User: My target is an HTH gntR-type domain-containing protein from Oscillospiraceae: MEYYSAEPRNDSTWGKSSSLHVYQMLRGSILTQKLAPGTRLTETAVAKDLCVSLTPVRQAFSMLATQGLLAVFPYRGTFVTILTKEYANDIISIRKVLEPLACDLAFEHLTPADADYLYLQCEMADIKAKSGNILASIDYDIRFHEFFFEKSNNALLLQVWDTMKNRVAFFQAGTKHIITSKVPLLVNRHGEMIRAVRQMDREALLAAMIAHLEITMCNAKLPSAREISYL

The starting binder is this nanobody: QVQLVESGGGLVQAGGSLRLSCTASGRISSLDYMAWFRQAPGKEREFLATVDLNEDELYYMDSVKGRFTISRDKGKNTVYLQMDSLKPEDTAVYYCTAFDYKNPDLFYWGQGTQVTVSS

How does it sit?

Model: It lies against a helical patch. Its framework residues Phe37 and Phe47 cover target Tyr119 and Leu120, Asp52 in CDR2 forms a salt bridge with target Lys128, and CDR3 reaches target Tyr117, Leu120, Tyr140 and Arg143. Numbering is sequential, not an antibody scheme. Every structure and binding outcome here is computed rather than measured.

User: What does F99M/F107Y do in the first round?

Model: Both binder phenylalanines touch target Leu120, and Phe107 also meets Asp116 and Tyr117. Predicted affinity is lower, and no reliable pose emerges. A flexible methionine or an added hydroxyl may disturb the nonpolar packing.

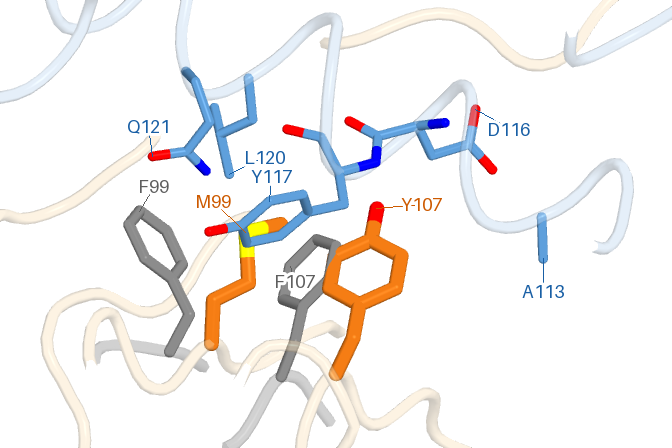
F99M/F107Y is shown with old side chains gray, new ones orange and target residues, including Asp116, Tyr117 and Leu120, blue. Dashes in these pictures mark polar contacts in a single prediction; some don't hold up in repeat predictions, and the text doesn't count them.

User: What about Y33K/K102Q?

Model: Binder Tyr33 rests on target Met124 and hydrogen-bonds to Lys128 and Tyr140, while binder Lys102 has a backbone hydrogen bond with target Arg143. This variant is less likely to bind, by the model, and its placement is uncertain. Possibly Lys33 is repelled by target Lys128, though either mutation could be responsible.

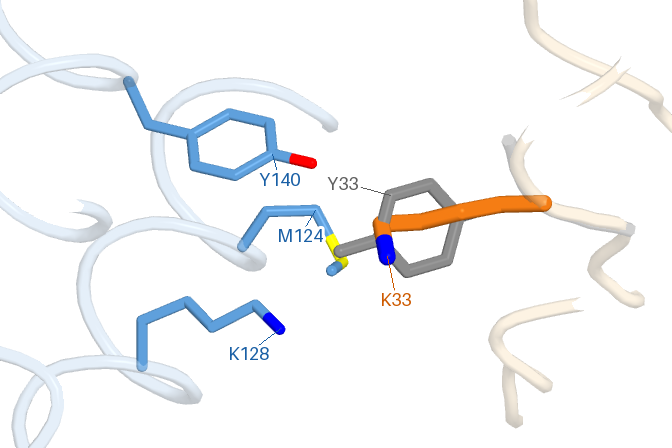
Y33K is overlaid on the earlier pose beside target Met124, Lys128 and Tyr140.

User: And T50G/F99N?

Model: Binder Thr50 contacts target Met124, and Phe99 contacts target Leu120. Predicted affinity drops, with no dependable pose. Glycine has no side chain and asparagine is small and polar, so both may leave hydrophobic surface uncovered.

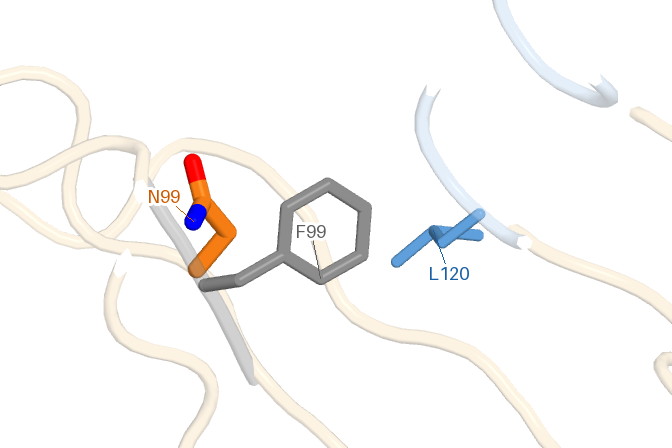
F99N is overlaid on the earlier pose beside target Leu120.

User: How does D100F/F107N fare?

Model: Binder Asp100 has no consistent partner, whereas Phe107 lies against target Asp116, Tyr117 and Leu120. The model rates binding less likely and cannot settle on an arrangement. A ring at 100 presumably cannot replace packing lost at 107.

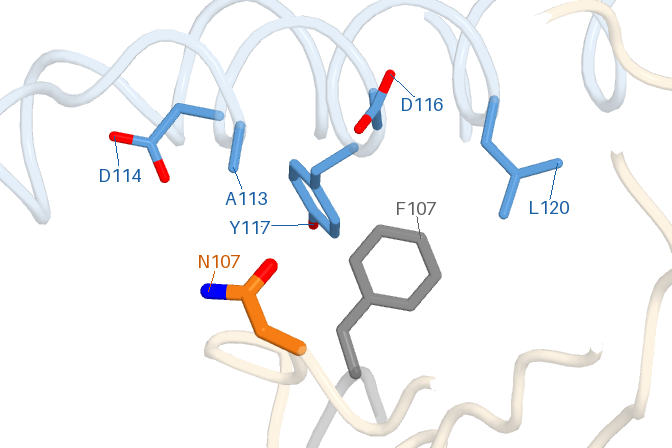
F107N is overlaid on the earlier pose near target Asp116, Tyr117 and Leu120.

User: What happens with K102P?

Model: Binder Lys102 makes the backbone hydrogen bond with target Arg143. Proline lowers predicted affinity and leaves the pose unresolved. It lacks an amide hydrogen and restricts the backbone, which could disrupt that bond or reshape the loop.

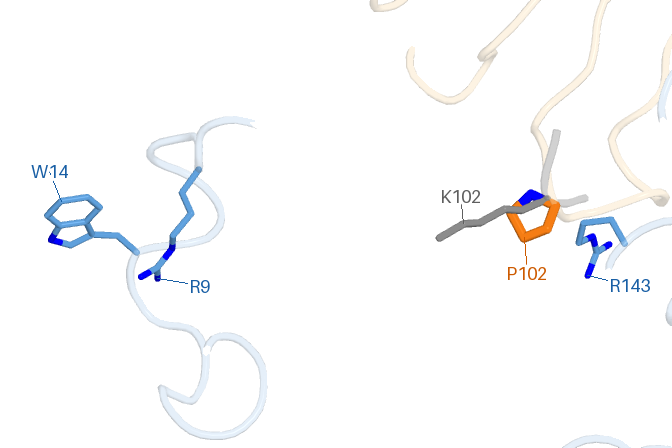
K102P appears with target Arg9, Trp14 and Arg143.

User: And F99V?

Model: Binder Phe99 leans on target Leu120. With valine, binding is less likely by the model, and no clear pose forms. This short, branched side chain probably cannot fill the space the ring occupies.

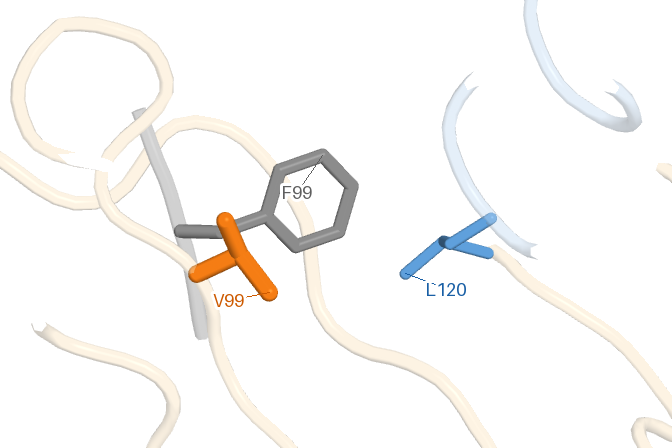
F99V appears beside target Leu120.

User: What does Y101I/K102R do?

Model: Binder Tyr101 touches target Tyr140, next to Lys102's backbone bond with target Arg143. Predicted affinity is higher, so this replaces the start as the best design so far.

Ile101 nestles against target Gln121, Met124 and Tyr140 and makes backbone hydrogen bonds to Tyr117 and Gln121. Arg102 keeps the Arg143 bond and also lies against that residue. Binder Glu55 and Glu57 gain salt bridges to target Lys128. The more compact isoleucine may let the loop sit closer, but the two mutations' effects cannot be separated.

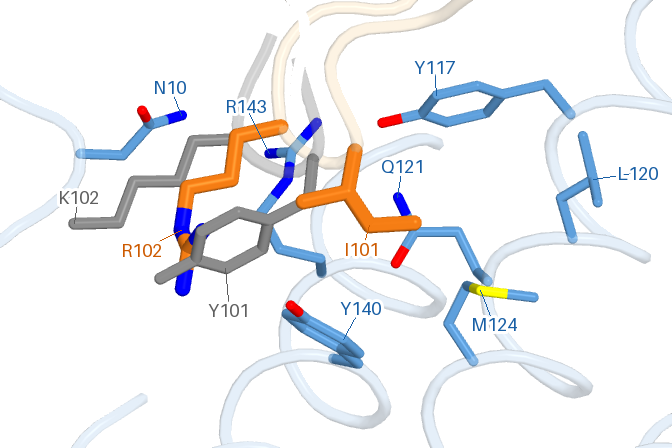
Y101I/K102R is shown among target Tyr117, Gln121, Met124, Tyr140 and Arg143.

User: From there, what about Y33Q/R102K?

Model: Binder Tyr33 now touches target Met124 and Tyr140, hydrogen-bonding to the latter, and Arg102 engages target Arg143. Predicted affinity falls sharply, with no trustworthy pose. Losing the aromatic ring, arginine's broad tip, or both may cost packing.

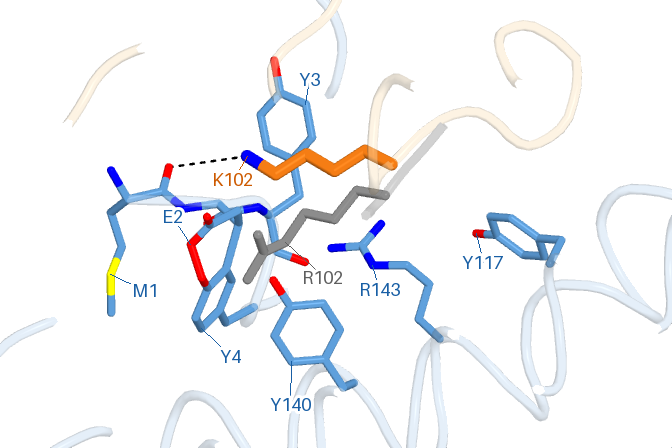
R102K is shown with target residues including Tyr117, Tyr140 and Arg143.

User: And I101Q/R102E?

Model: Binder Ile101 fits against target Gln121, Met124 and Tyr140, and Arg102 against target Arg143. By the model, this pair is far less likely to bind, and its position is undefined. Glutamate might seem to complement Arg143, but any attraction apparently fails to offset the other changes, such as making 101 polar.

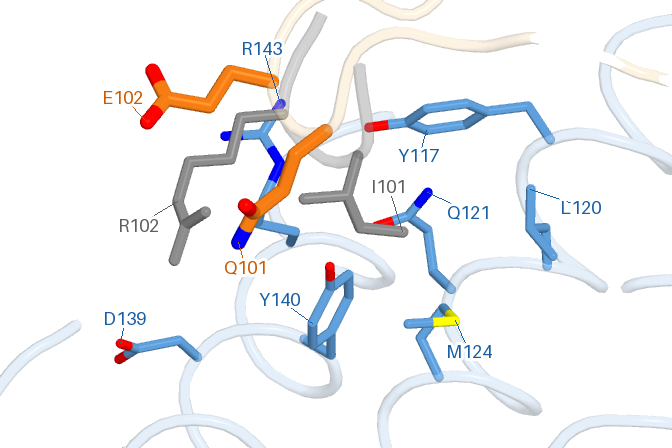
I101Q/R102E appears among target Gln121, Met124, Tyr140 and Arg143.

User: How about F107L?

Model: Binder Phe107 currently touches target Asp116 and Leu120. Predicted affinity is much higher, making this the best design so far. Leu107 keeps both contacts and adds target Tyr117. Leucine may fit the helix more snugly than a flat ring, although the starting phenylalanine reaches the same residues, so contacts alone do not explain so large a gain.

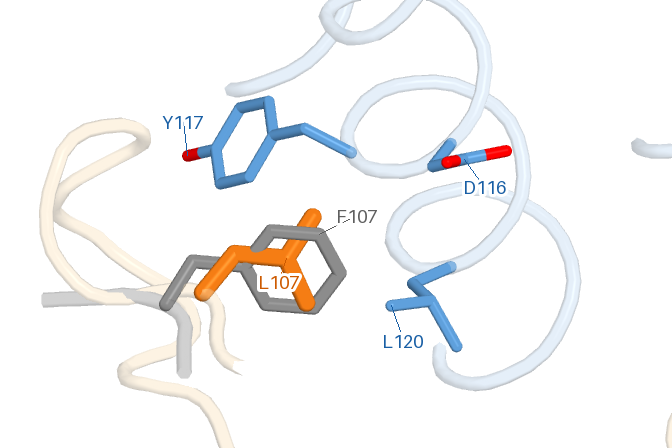
F107L is shown against target Asp116, Tyr117 and Leu120.

User: With that carried forward, what does T50E/R102V do?

Model: Binder Thr50 sits on target Met124, and Arg102 retains its backbone bond with target Arg143. Binding becomes far less likely by the model, which finds no convincing pose. A charge beside methionine could be costly, as could a branched valine in the loop.

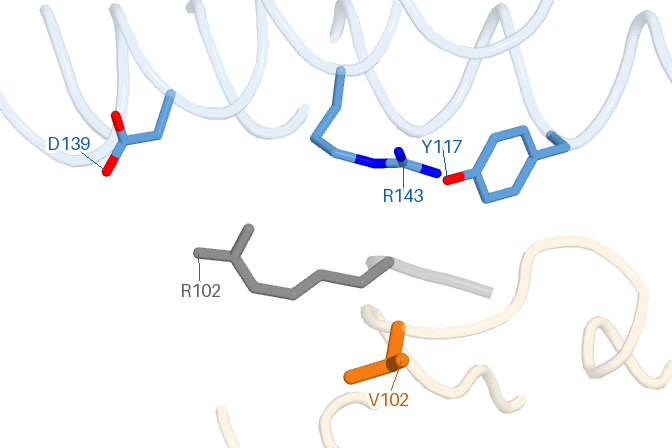
R102V is overlaid on the earlier pose near target Tyr117, Asp139 and Arg143.

User: And I101Y/R102K?

Model: Binder Ile101 links target Tyr117, Gln121, Met124 and Tyr140, while Arg102 bonds to target Arg143. Restoring the starting residues gives much lower predicted affinity and no settled pose. This variant is simply the start plus F107L, which suggests that leucine's benefit depends on the residues at 101 and 102.

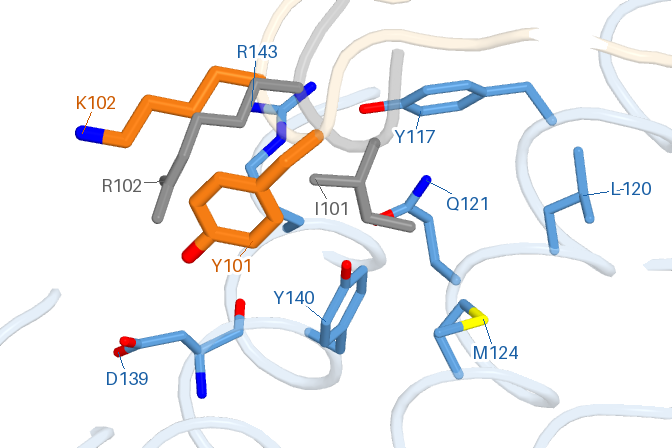
I101Y/R102K appears among target Tyr117, Gln121, Met124, Tyr140 and Arg143.

User: What about N103D?

Model: Binder Asn103 only grazes target Tyr117. Predicted affinity is essentially unchanged, and the mutation is not kept. Asp103 makes the same glancing contact, so its charge probably has little to act on.

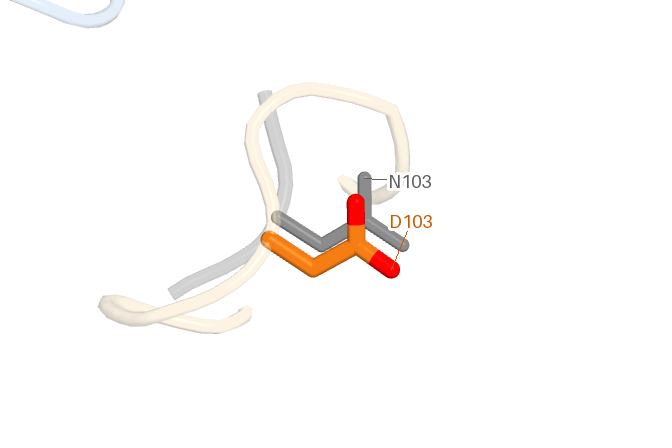
N103D is shown with no target residue near enough to draw.

User: How does F99W/R102W fare?

Model: Binder Phe99 now covers target Leu120 and Met124, and Arg102 has its backbone bond with target Arg143. The variant is more likely to bind, by the model, and becomes the best design so far.

Trp99 covers the same residues. Trp102 preserves the backbone bond and rests against target Tyr140 and Arg143. Elsewhere, binder Met61 gains contact with target Glu123, and binder Trp109 a hydrogen bond to target Asp116. The broad indole rings plausibly bury more surface, though neither can be credited alone.

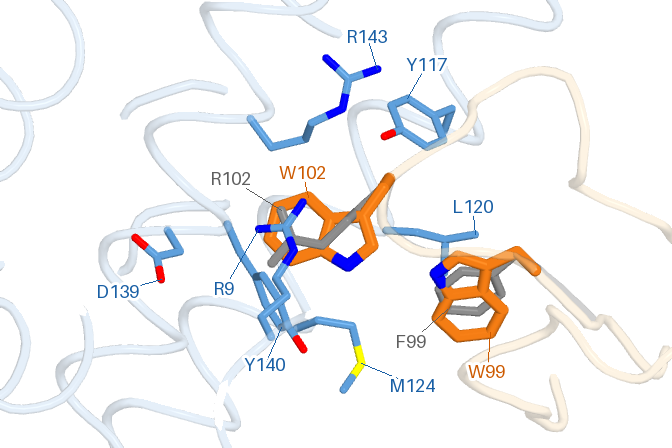
F99W/R102W is shown among target Leu120, Met124, Tyr140 and Arg143.

User: And a round with I101S/W102K?

Model: Binder Ile101 contacts target Tyr117, Gln121, Met124 and Tyr140, and Trp102 meets target Tyr140 and Arg143. Predicted affinity is far lower, without a reliable pose. Small, polar serine and flexible, charged lysine probably give up much of that packing.

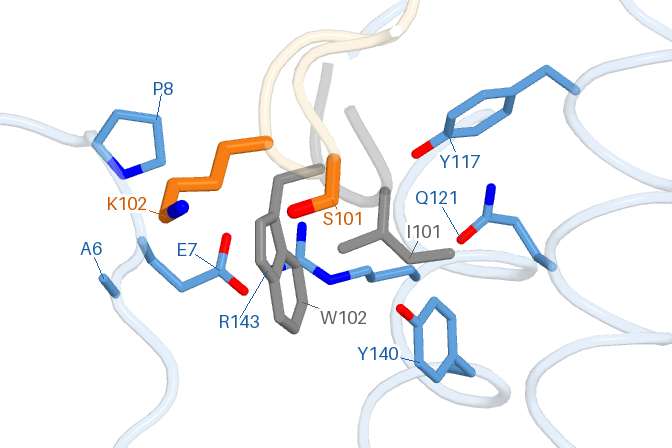
I101S/W102K appears with target residues including Tyr117, Gln121, Tyr140 and Arg143.

User: Which design is best overall?

Model: The one carrying F99W/Y101I/K102W/F107L, whose predicted affinity is far higher than the start's and whose interface is confidently modelled: QVQLVESGGGLVQAGGSLRLSCTASGRISSLDYMAWFRQAPGKEREFLATVDLNEDELYYMDSVKGRFTISRDKGKNTVYLQMDSLKPEDTAVYYCTAWDIWNPDLLYWGQGTQVTVSS

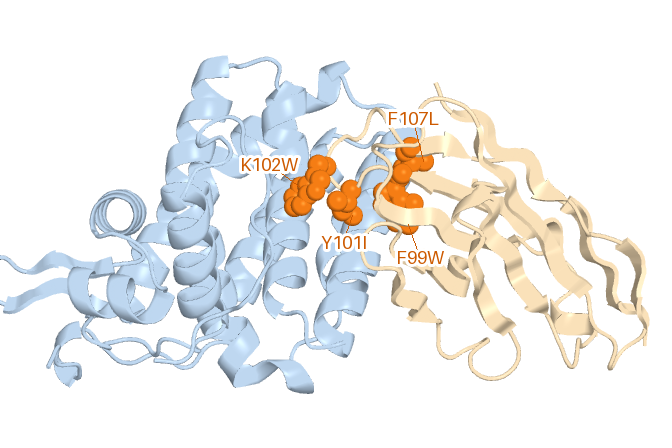
The final complex shows the target pale blue, the binder pale orange and the side chains that differ from the start as orange spheres.

User: What does this target want from a binder?

Model: The predictions favor nonpolar cover over target Leu120, Met124 and Tyr140, largely from CDR3. On the binder, that means a large aromatic at 99, isoleucine at 101, tryptophan at 102 and leucine at 107, with backbone hydrogen bonds to target Tyr117, Gln121 and Arg143. These residues are best treated as a set, since most arrive in pairs and leucine appears to need its neighbors.

Around them, the favored design keeps binder Tyr33 and Thr50 on target Met124, Phe37 and Phe47 on target Tyr119, and Pro104 on target Tyr117 and Phe147. Acidic binder residues Asp52 and Glu57 pair with target Lys128.

The predictions disfavor valine at binder position 99 and proline at 102. Variants with lysine or glutamine at 33, glycine or glutamate at 50, or polar replacements at 99, 101 or 107 also have lower predicted affinity, although that evidence comes only from paired mutations.